# Mutating a minibinder against a Vibrio HPt domain-containing protein

The target is an HPt domain-containing protein from Vibrio.

Target sequence: MLVLNPKALDKMKTDVGEAHLPVLLECFIGELEEYIVLLNRTDNSDKICADISHSLKSSAASFGADALLQIAIQIDTAVKRNQTICSQKTKAKLIASLESTLAEYQRYL

Starting binder sequence: MKIFNSRSFSRQEILEMIKIVAEGNPSADEIIEIIDALAEKMEELDDDSSDRALARLLIKYLKKLLEEKQ

A model of the two together, with the target as the first chain:
């Protein structure tokens, strides 16, 4: 899966205009940074992981963050099945994907 | 403004707000009005729609801008 899918960004350029894409990318980058901060707090619960994963499904899809989207879908599906969601291993995987995605979109900007 | 409740209005309205933010220097009052309009539109959109995601992200960005302006 791609960390950054250029087809999605090409569509977004068409929709908003190339000169205006940087505003949207800063919005997405800001969301990724916020989620990394939230997930790194020791008092986080399964609810925070679930909420972040649910929000990421639409935003990651819109921006073409396909690798992050797959992890968000996996966690969101586990929530819907009442499974344990935010083990330390799962949380670390989500954080790592957020960090690699953030780095790629910052480079693109 | 009754036509602004159409589905095509959703996408077009969000795109116009992005343009205003990118090209303009909106005042704090204008930012608040845009946030309120986006929040109202989000309530009409499906939870998994791309338009809802764009509106949510733009609201977050505008809130940060508002804090910077006081």
């Amino acid at each position: 899966m791609l960390v950054l899918n250029p087809k999605a960004l090409d569509k977004m350029k068409t929709d908003v205009g190339e000169a205006h894409l940087p505003v949207l990318l800063e919005c997405f980058i800001g969301e990724l940074e916020e989620y990394i901060v939230l997930l790194n707090r020791t008092d986080n619960s399964d609810k925070i992981c679930a909420d972040i994963s649910h929000s990421l499904k639409s935003s990651a899809a819109s921006f073409g963050a396909d690798a992050l989207l797959q992890i968000a879908i996996q966690i969101d599906t586990a929530v819907k099945r009442n499974q344990t969601i935010c083990s330390q291993k799962t949380k670390a995987k989500l954080i790592a994907s957020l960090e690699s995605t953030l780095a790629e979109y910052q480079r693109y900007l | 403004m009754k036509i602004f409740n159409s589905r095509s209005f959703s996408r077009q309205e969000i795109l116009e707000m992005i343009k205003i933010v990118a090209e303009g220097n909106p005042s704090a009052d204008e930012i608040i009005e845009i946030i309120d309009a986006l929040a109202e539109k989000m309530e009409e959109l499906d939870d998994d729609s791309s338009d809802r995601a764009l509106a949510r992200l733009l609201i977050k960005y505008l809130k940060k801008l508002l804090e910077e302006k006081q």

All structures and binding changes described here come from computational prediction, and none has been measured experimentally.

## Round 1: L58Y+Y61E

L58Y+Y61E gives a large predicted loss against the starting design, which remains the reference, the best design so far. Beforehand, binder Y61 rests against target C27 and binder L58 only grazes it. The mutant cannot be placed reliably on the target. Putting a charge where an aromatic ring packed may be costly, as may the added bulk at position 58.

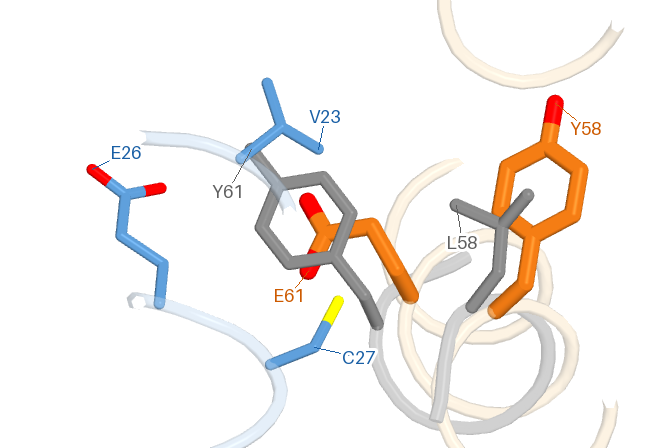
Y61E and L58Y near target V23, E26 and C27, with old side chains in gray, new ones in orange and target residues in blue. Here and below, any dashes link polar atoms that lie close in one sampled model; only those that persist from model to model count as bonds in the text.

## Round 2: I18L+S50Q+A53L

I18L+S50Q+A53L is predicted to strengthen binding and becomes the reference. Binder L18 keeps target L24 and adds V23. Binder Q50 hydrogen-bonds to target D15, where serine only brushed target S62, and position 53 moves from target S58 to S59. The binder shifts, and its R11 loses a salt bridge to target D15. Better reach and fit plausibly outweigh that cost, though no single mutation can be credited.

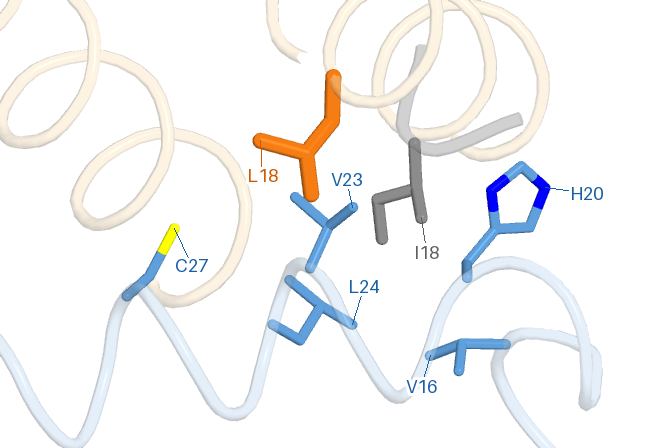
I18L among target V16, H20, V23, L24 and C27.

## Round 3: L53P+L54M

L53P+L54M brings a predicted loss and is dropped. Binder P53 still meets target S59 and adds S58, but binder M54 gives up leucine's contact with target L24. Binder R56 also loses its hold on target S55. Methionine may fit the hydrophobic surface less well, and proline, lacking a backbone NH, may distort this stretch of the binder's third helix.

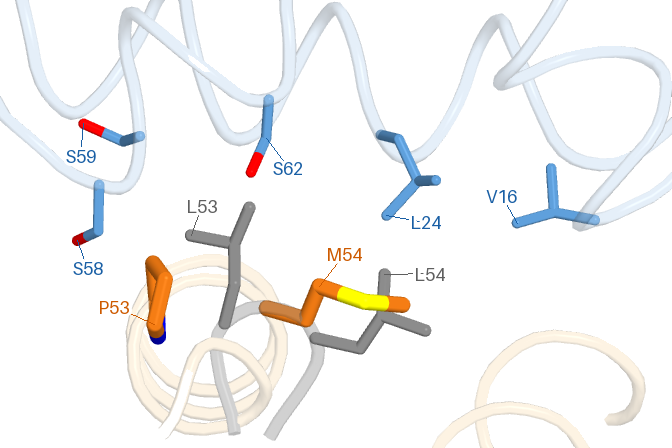
L53P and L54M with target V16, L24, S58, S59 and S62.

## Round 4: K19R+R56Q

With K19R+R56Q, predicted binding weakens sharply, so the reference stands. There, binder K19 lies against target H20, while binder R56 forms a salt bridge with target E31 and hydrogen bonds to target S58 and the S55 backbone. No dependable binding arrangement emerges for the mutant. R56Q is the likelier cause, since glutamine is shorter than arginine and uncharged.

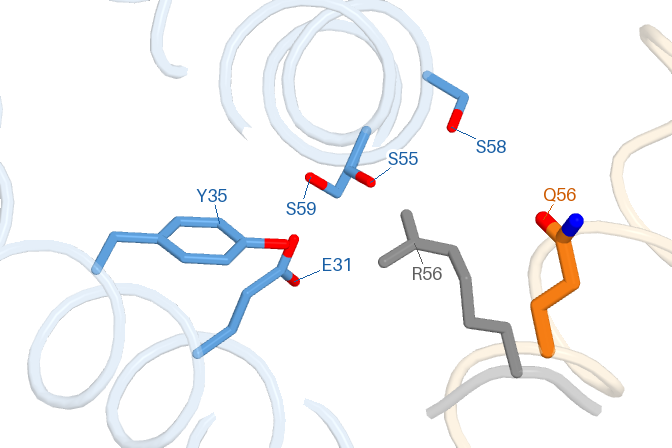
R56Q beside target E31, Y35, S55 and S58.

## Round 5: E16K+A22F+L53E

A large predicted loss follows E16K+A22F+L53E, and the set is discarded. In the reference, binder E16 skims target H20, binder A22 touches target V23, and binder L53 sits against target S59. The mutant's placement is uncertain, so its contacts offer no explanation. Phenylalanine might crowd alanine's small space, and burying glutamate would mean stripping water from a charge.

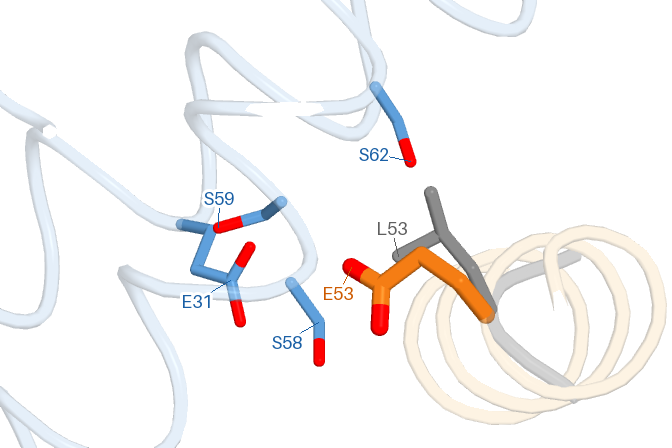
L53E near target E31, S58, S59 and S62.

## Round 6: L15M+Q50E+K60S

L15M+Q50E+K60S is predicted to weaken binding and is not kept. As the binder shifts, its M15 retains target H20 but loses target V16. Binder E50 lacks glutamine's hydrogen bond to target D15, as expected of two carboxylates that repel. Binder S60 cannot replace lysine's salt bridge to target E34. Any of these could contribute.

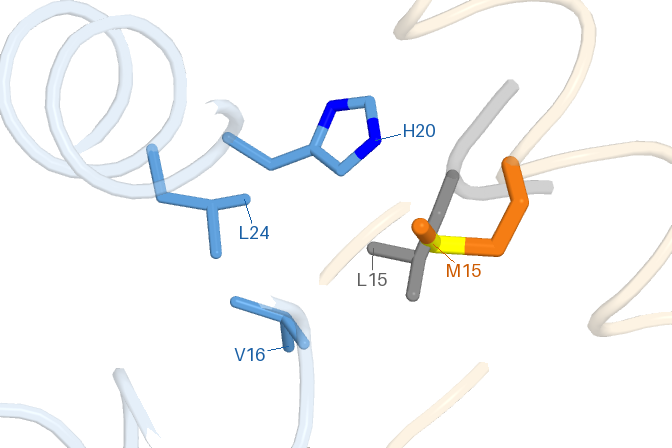
L15M with target V16, H20 and L24.

## Round 7: R11H+I20K+K60G

R11H+I20K+K60G leaves predicted binding about the same, and the reference is retained. Binder H11 only grazes target D15 and V16, where arginine bonded to the D15 backbone. Binder position 20 has no stable contact either way. Binder G60 loses lysine's contacts with target E31 and E34, which suggests that they are dispensable and that round 6 suffered more from its other mutations.

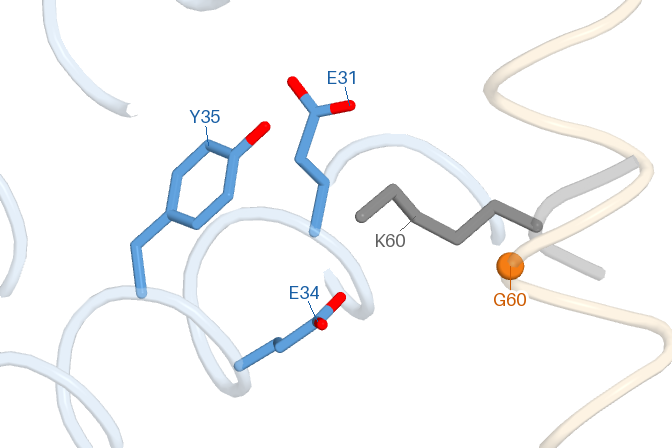
K60G opposite target E31, E34 and Y35.

## Round 8: K19S+A22T

K19S+A22T yields a predicted gain, and both mutations carry forward. On the binder's first helix, S19 hydrogen-bonds to target H20, which lysine merely leaned against, and T22 preserves the contact with target V23. Binder L18, L57 and Y61 gain contacts with target H20, L24 and V23, respectively. Small hydroxyl side chains may let the surfaces settle closer together.

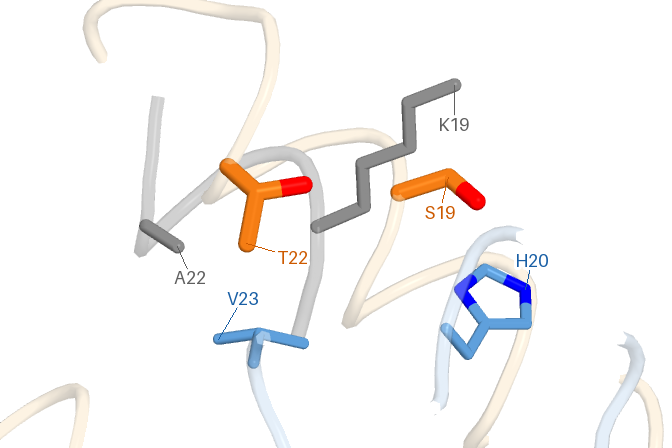
K19S and A22T beside target H20 and V23.

## Round 9: R56Q+L57V+K60S

R56Q+L57V+K60S is predicted to weaken binding greatly and is set aside. The mutant has no reliable placement. It lacks the arginine that engaged target E31, S55 and S58, and the lysine that paired with target E34. Valine may also be too short to span target L24, C27 and F63 as binder L57 does. R56Q again accompanies a large loss, though again not alone.

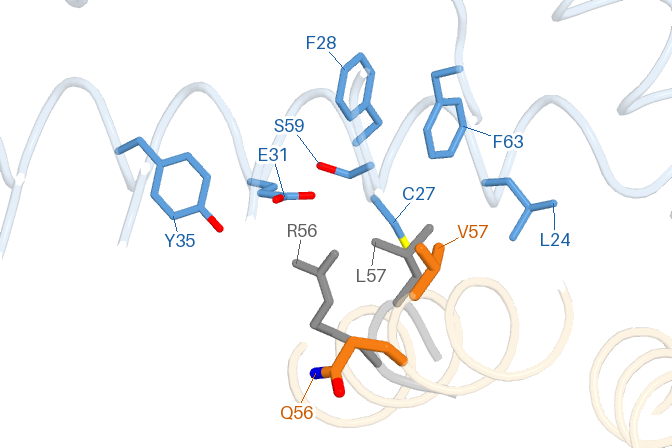
L57V and R56Q facing target L24, C27, E31 and F63.

## Round 10: L54I+K60P

L54I+K60P produces a predicted gain and becomes the reference. Binder I54 keeps target L24 but releases V16, while binder P60 gives up target E31 and E34. The hydrogen bond to target H20 passes from binder S19 to T22, binder R11 bonds to the target D15 backbone, and binder L53 adds target S58. The benefit may lie in this resettling. Proline usually disrupts helices, and the contacts do not explain its tolerance here.

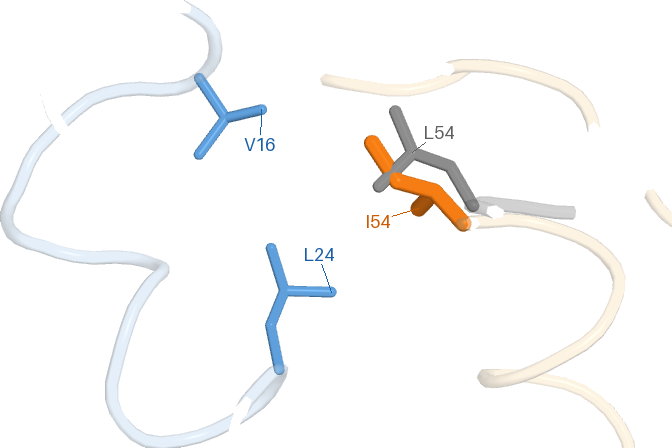
L54I next to target V16 and L24.

## Round 11: L15P+L53D

For L15P+L53D the predicted loss is large, and neither mutation is kept. Binder P15 loses leucine's contact with target V16 and may disturb the first helix. Binder D53 trades packing against target S59 for hydrogen bonds to target S58 and S62, while binder R56 loses its own bond to S58. New hydrogen bonds may bring little when they displace an existing one.

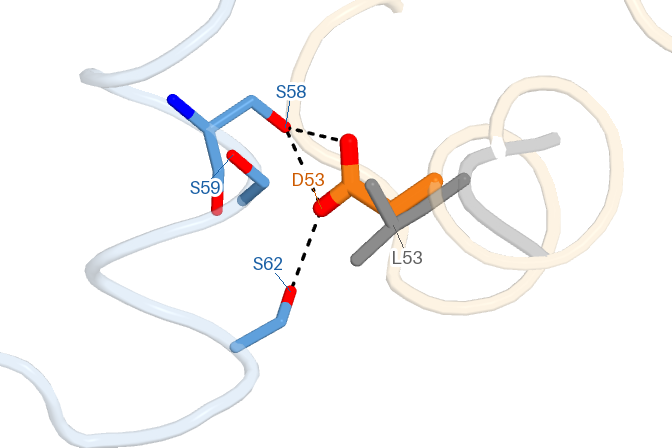
L53D with target S58, S59 and S62.

## Round 12: R11Y+L15Y+L18Q

R11Y+L15Y+L18Q markedly weakens predicted binding, leaving the reference in place. Binder Y11 loses the bond to the target D15 backbone, although binder Y15 covers target D15 as well as V16. Binder Q18 bonds to the target V16 backbone but leaves target L24. Despite added contacts elsewhere, a polar amide is plausibly a poor substitute for leucine on this hydrophobic patch.

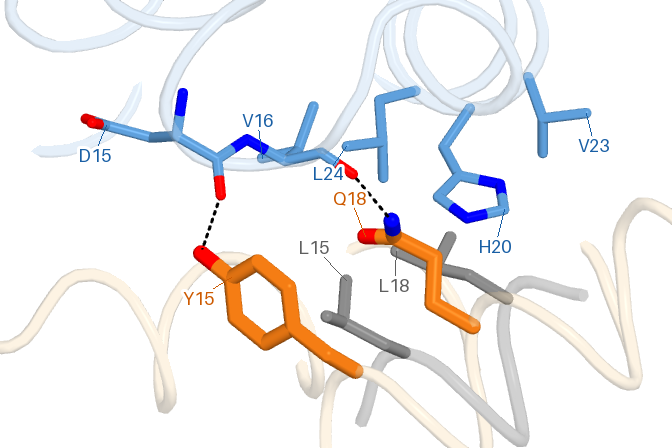
L18Q and L15Y among target D15, V16, H20, V23 and L24.

## Round 13: R11H+A37N+Y61H

Predicted binding is essentially unchanged by R11H+A37N+Y61H, so the set is not adopted. Binder H11 maintains the bond to the target D15 backbone, and position 37, on the binder's second helix, makes no lasting contact. Binder H61 keeps target C27 but not V23 or E26. Binder Q50 loses its hydrogen bond to target D15, suggesting that this bond is not essential.

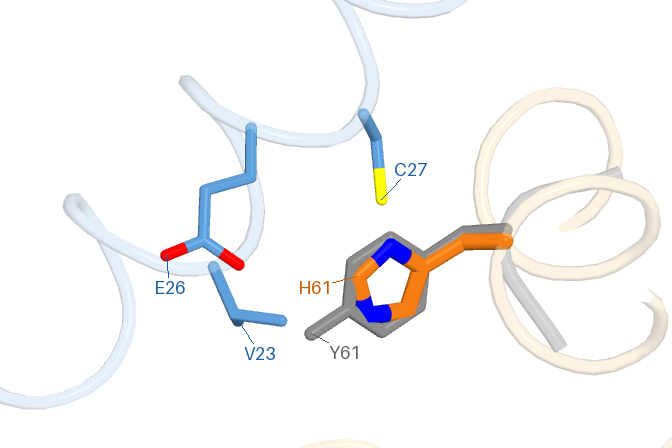
Y61H near target V23, E26 and C27.

## Round 14: R56N+L58I

R56N+L58I causes a large predicted loss and is rejected. Binder N56 holds none of arginine's contacts with target E31, S55 and S58. Binder I58 now rests on target L24, where leucine only skimmed target V23 and C27. That extra packing apparently cannot make up for the missing polar network.

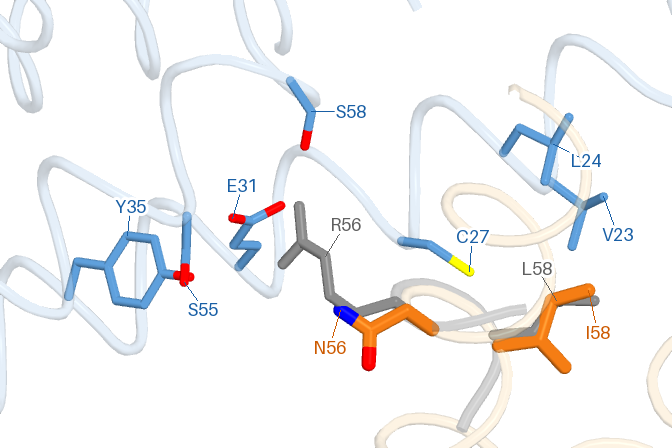
R56N and L58I with target L24, C27, E31, S55 and S58.

## Round 15: L18K+T22S

L18K+T22S is predicted to weaken binding severely, and the reference holds. Binder K18 leaves target H20 and L24 for target V23 and a salt bridge with target E26. Binder S22 loses threonine's hydrogen bond to target H20, and binder Y61 loses target V23 and C27. The new charge pair seems a poor exchange for the lost packing.

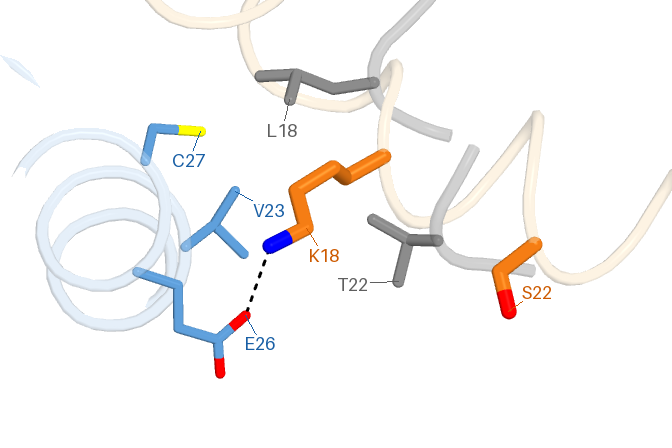
L18K and T22S near target V23, E26 and C27, with the old binder superimposed on the new pose.

## Round 16: I20K+R52Y+Y61H

I20K+R52Y+Y61H gives a predicted gain and becomes the reference. Binder positions 20 and 52 have no stable target contact before or after, and binder H61 retains target E26 and C27 while losing V23. These contacts do not explain the gain. I20K and Y61H each appeared in a neutral round, but with different partners, so R52Y cannot be singled out.

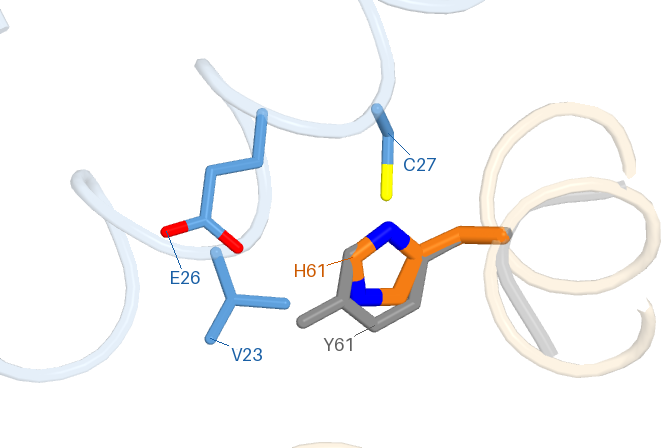
Y61H alongside target V23, E26 and C27.

## Round 17: R11Q+L18M+I54V

R11Q+L18M+I54V results in a large predicted loss and is dropped. Binder Q11 only grazes target D15, losing the backbone hydrogen bond. Binder M18 still meets target H20 and L24, and binder V54 still meets target L24, yet binder V21 loses target V23 and binder T22 loses its bond to target H20. Exact side-chain shape may matter even when the hydrophobic character is preserved.

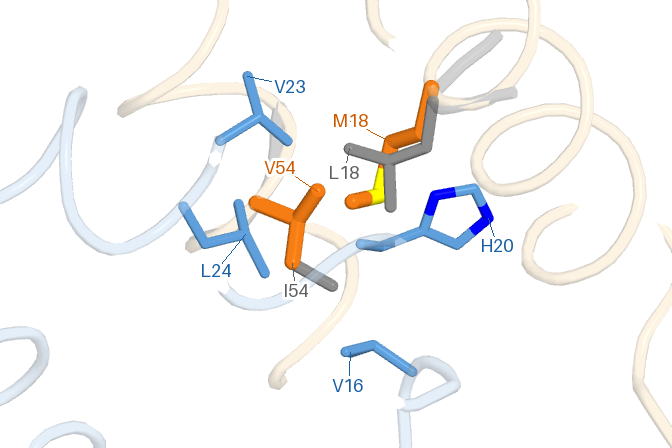
L18M and I54V against target V16, H20, V23 and L24.

## Round 18: N25G+L65Q

N25G+L65Q makes no appreciable difference to predicted binding and is not carried forward. Binder position 25 lies in a loop and position 65 in the third helix. Neither engages the target steadily before or after, which fits the neutral result.

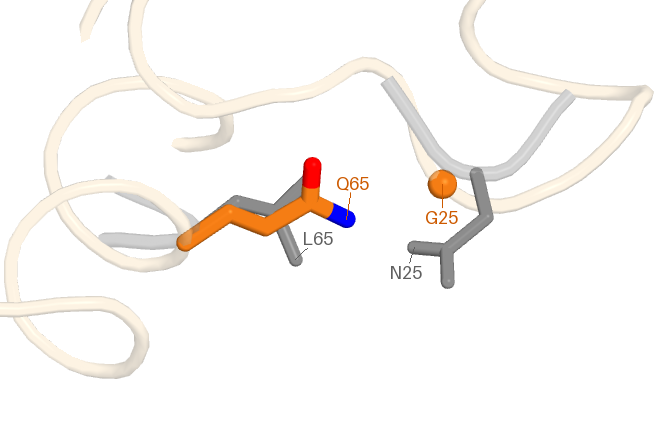
N25G and L65Q, with no target residue close enough to be drawn.

## Round 19: L53R+R56W

L53R+R56W leads to a large predicted loss, so the reference stays. Binder R53 lies against target S58 and S59 as leucine did, but binder W56 only brushes target E31, Y35 and S55. Arginine's salt bridge and hydrogen bonds are gone, and neither tryptophan's bulk nor an arginine one helical turn away appears to replace them.

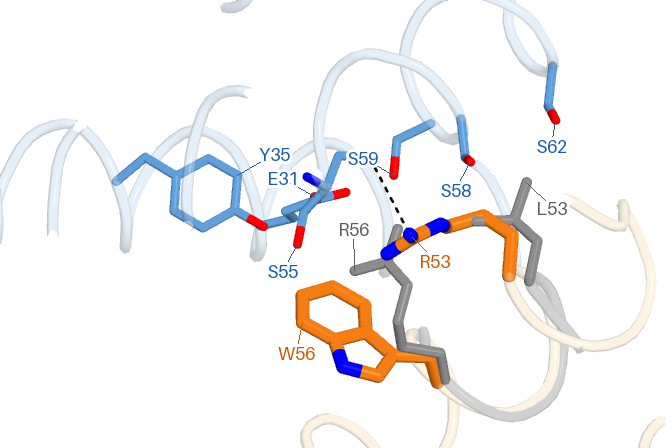
R56W and L53R facing target E31, Y35, S55, S58 and S59.

## The final design

The best design is the reference from round 16, a large predicted gain over the start with a confidently modelled interface. It carries I18L+K19S+I20K+A22T+S50Q+R52Y+A53L+L54I+K60P+Y61H.

Final binder sequence: MKIFNSRSFSRQEILEMLSKVTEGNPSADEIIEIIDALAEKMEELDDDSQDYLIARLLIPHLKKLLEEKQ

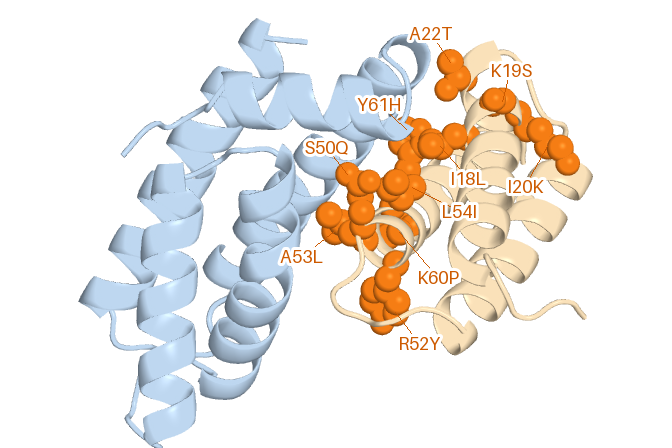
The final complex, with the target in pale blue, the binder in pale orange and side chains that differ from the start as orange spheres.

## What this target wants from a binder

The predictions favor an interface carried by the binder's first and third helices, although every preference is inferred from mutations made in groups. The most consistent is arginine at binder position 56, reaching target E31, S55 and S58. Every round that replaces it gives a large predicted loss.

They also favor closely fitting aliphatic side chains: binder L15 on target V16, binder L18 on target H20 and L24, binder V21 on target V23, binder I54 on target L24, binder L53 on target S58 and S59, and binder L57 on target E31 and F63. Around these, the preferred binder has small hydroxyl residues, S19 and T22, near target H20, a neutral Q50 beside target D15, and tyrosine or histidine at position 61 against target C27. Binder position 60 does not appear to need its salt bridge.

The predictions argue against charge at binder position 53, polar or charged residues at 18, and proline at 15 or 53, and they suggest caution even with conservative swaps at 15, 18, 54 and 57. In these models, a new hydrogen bond or salt bridge does not rescue a design that gives up the central packing or the arginine network.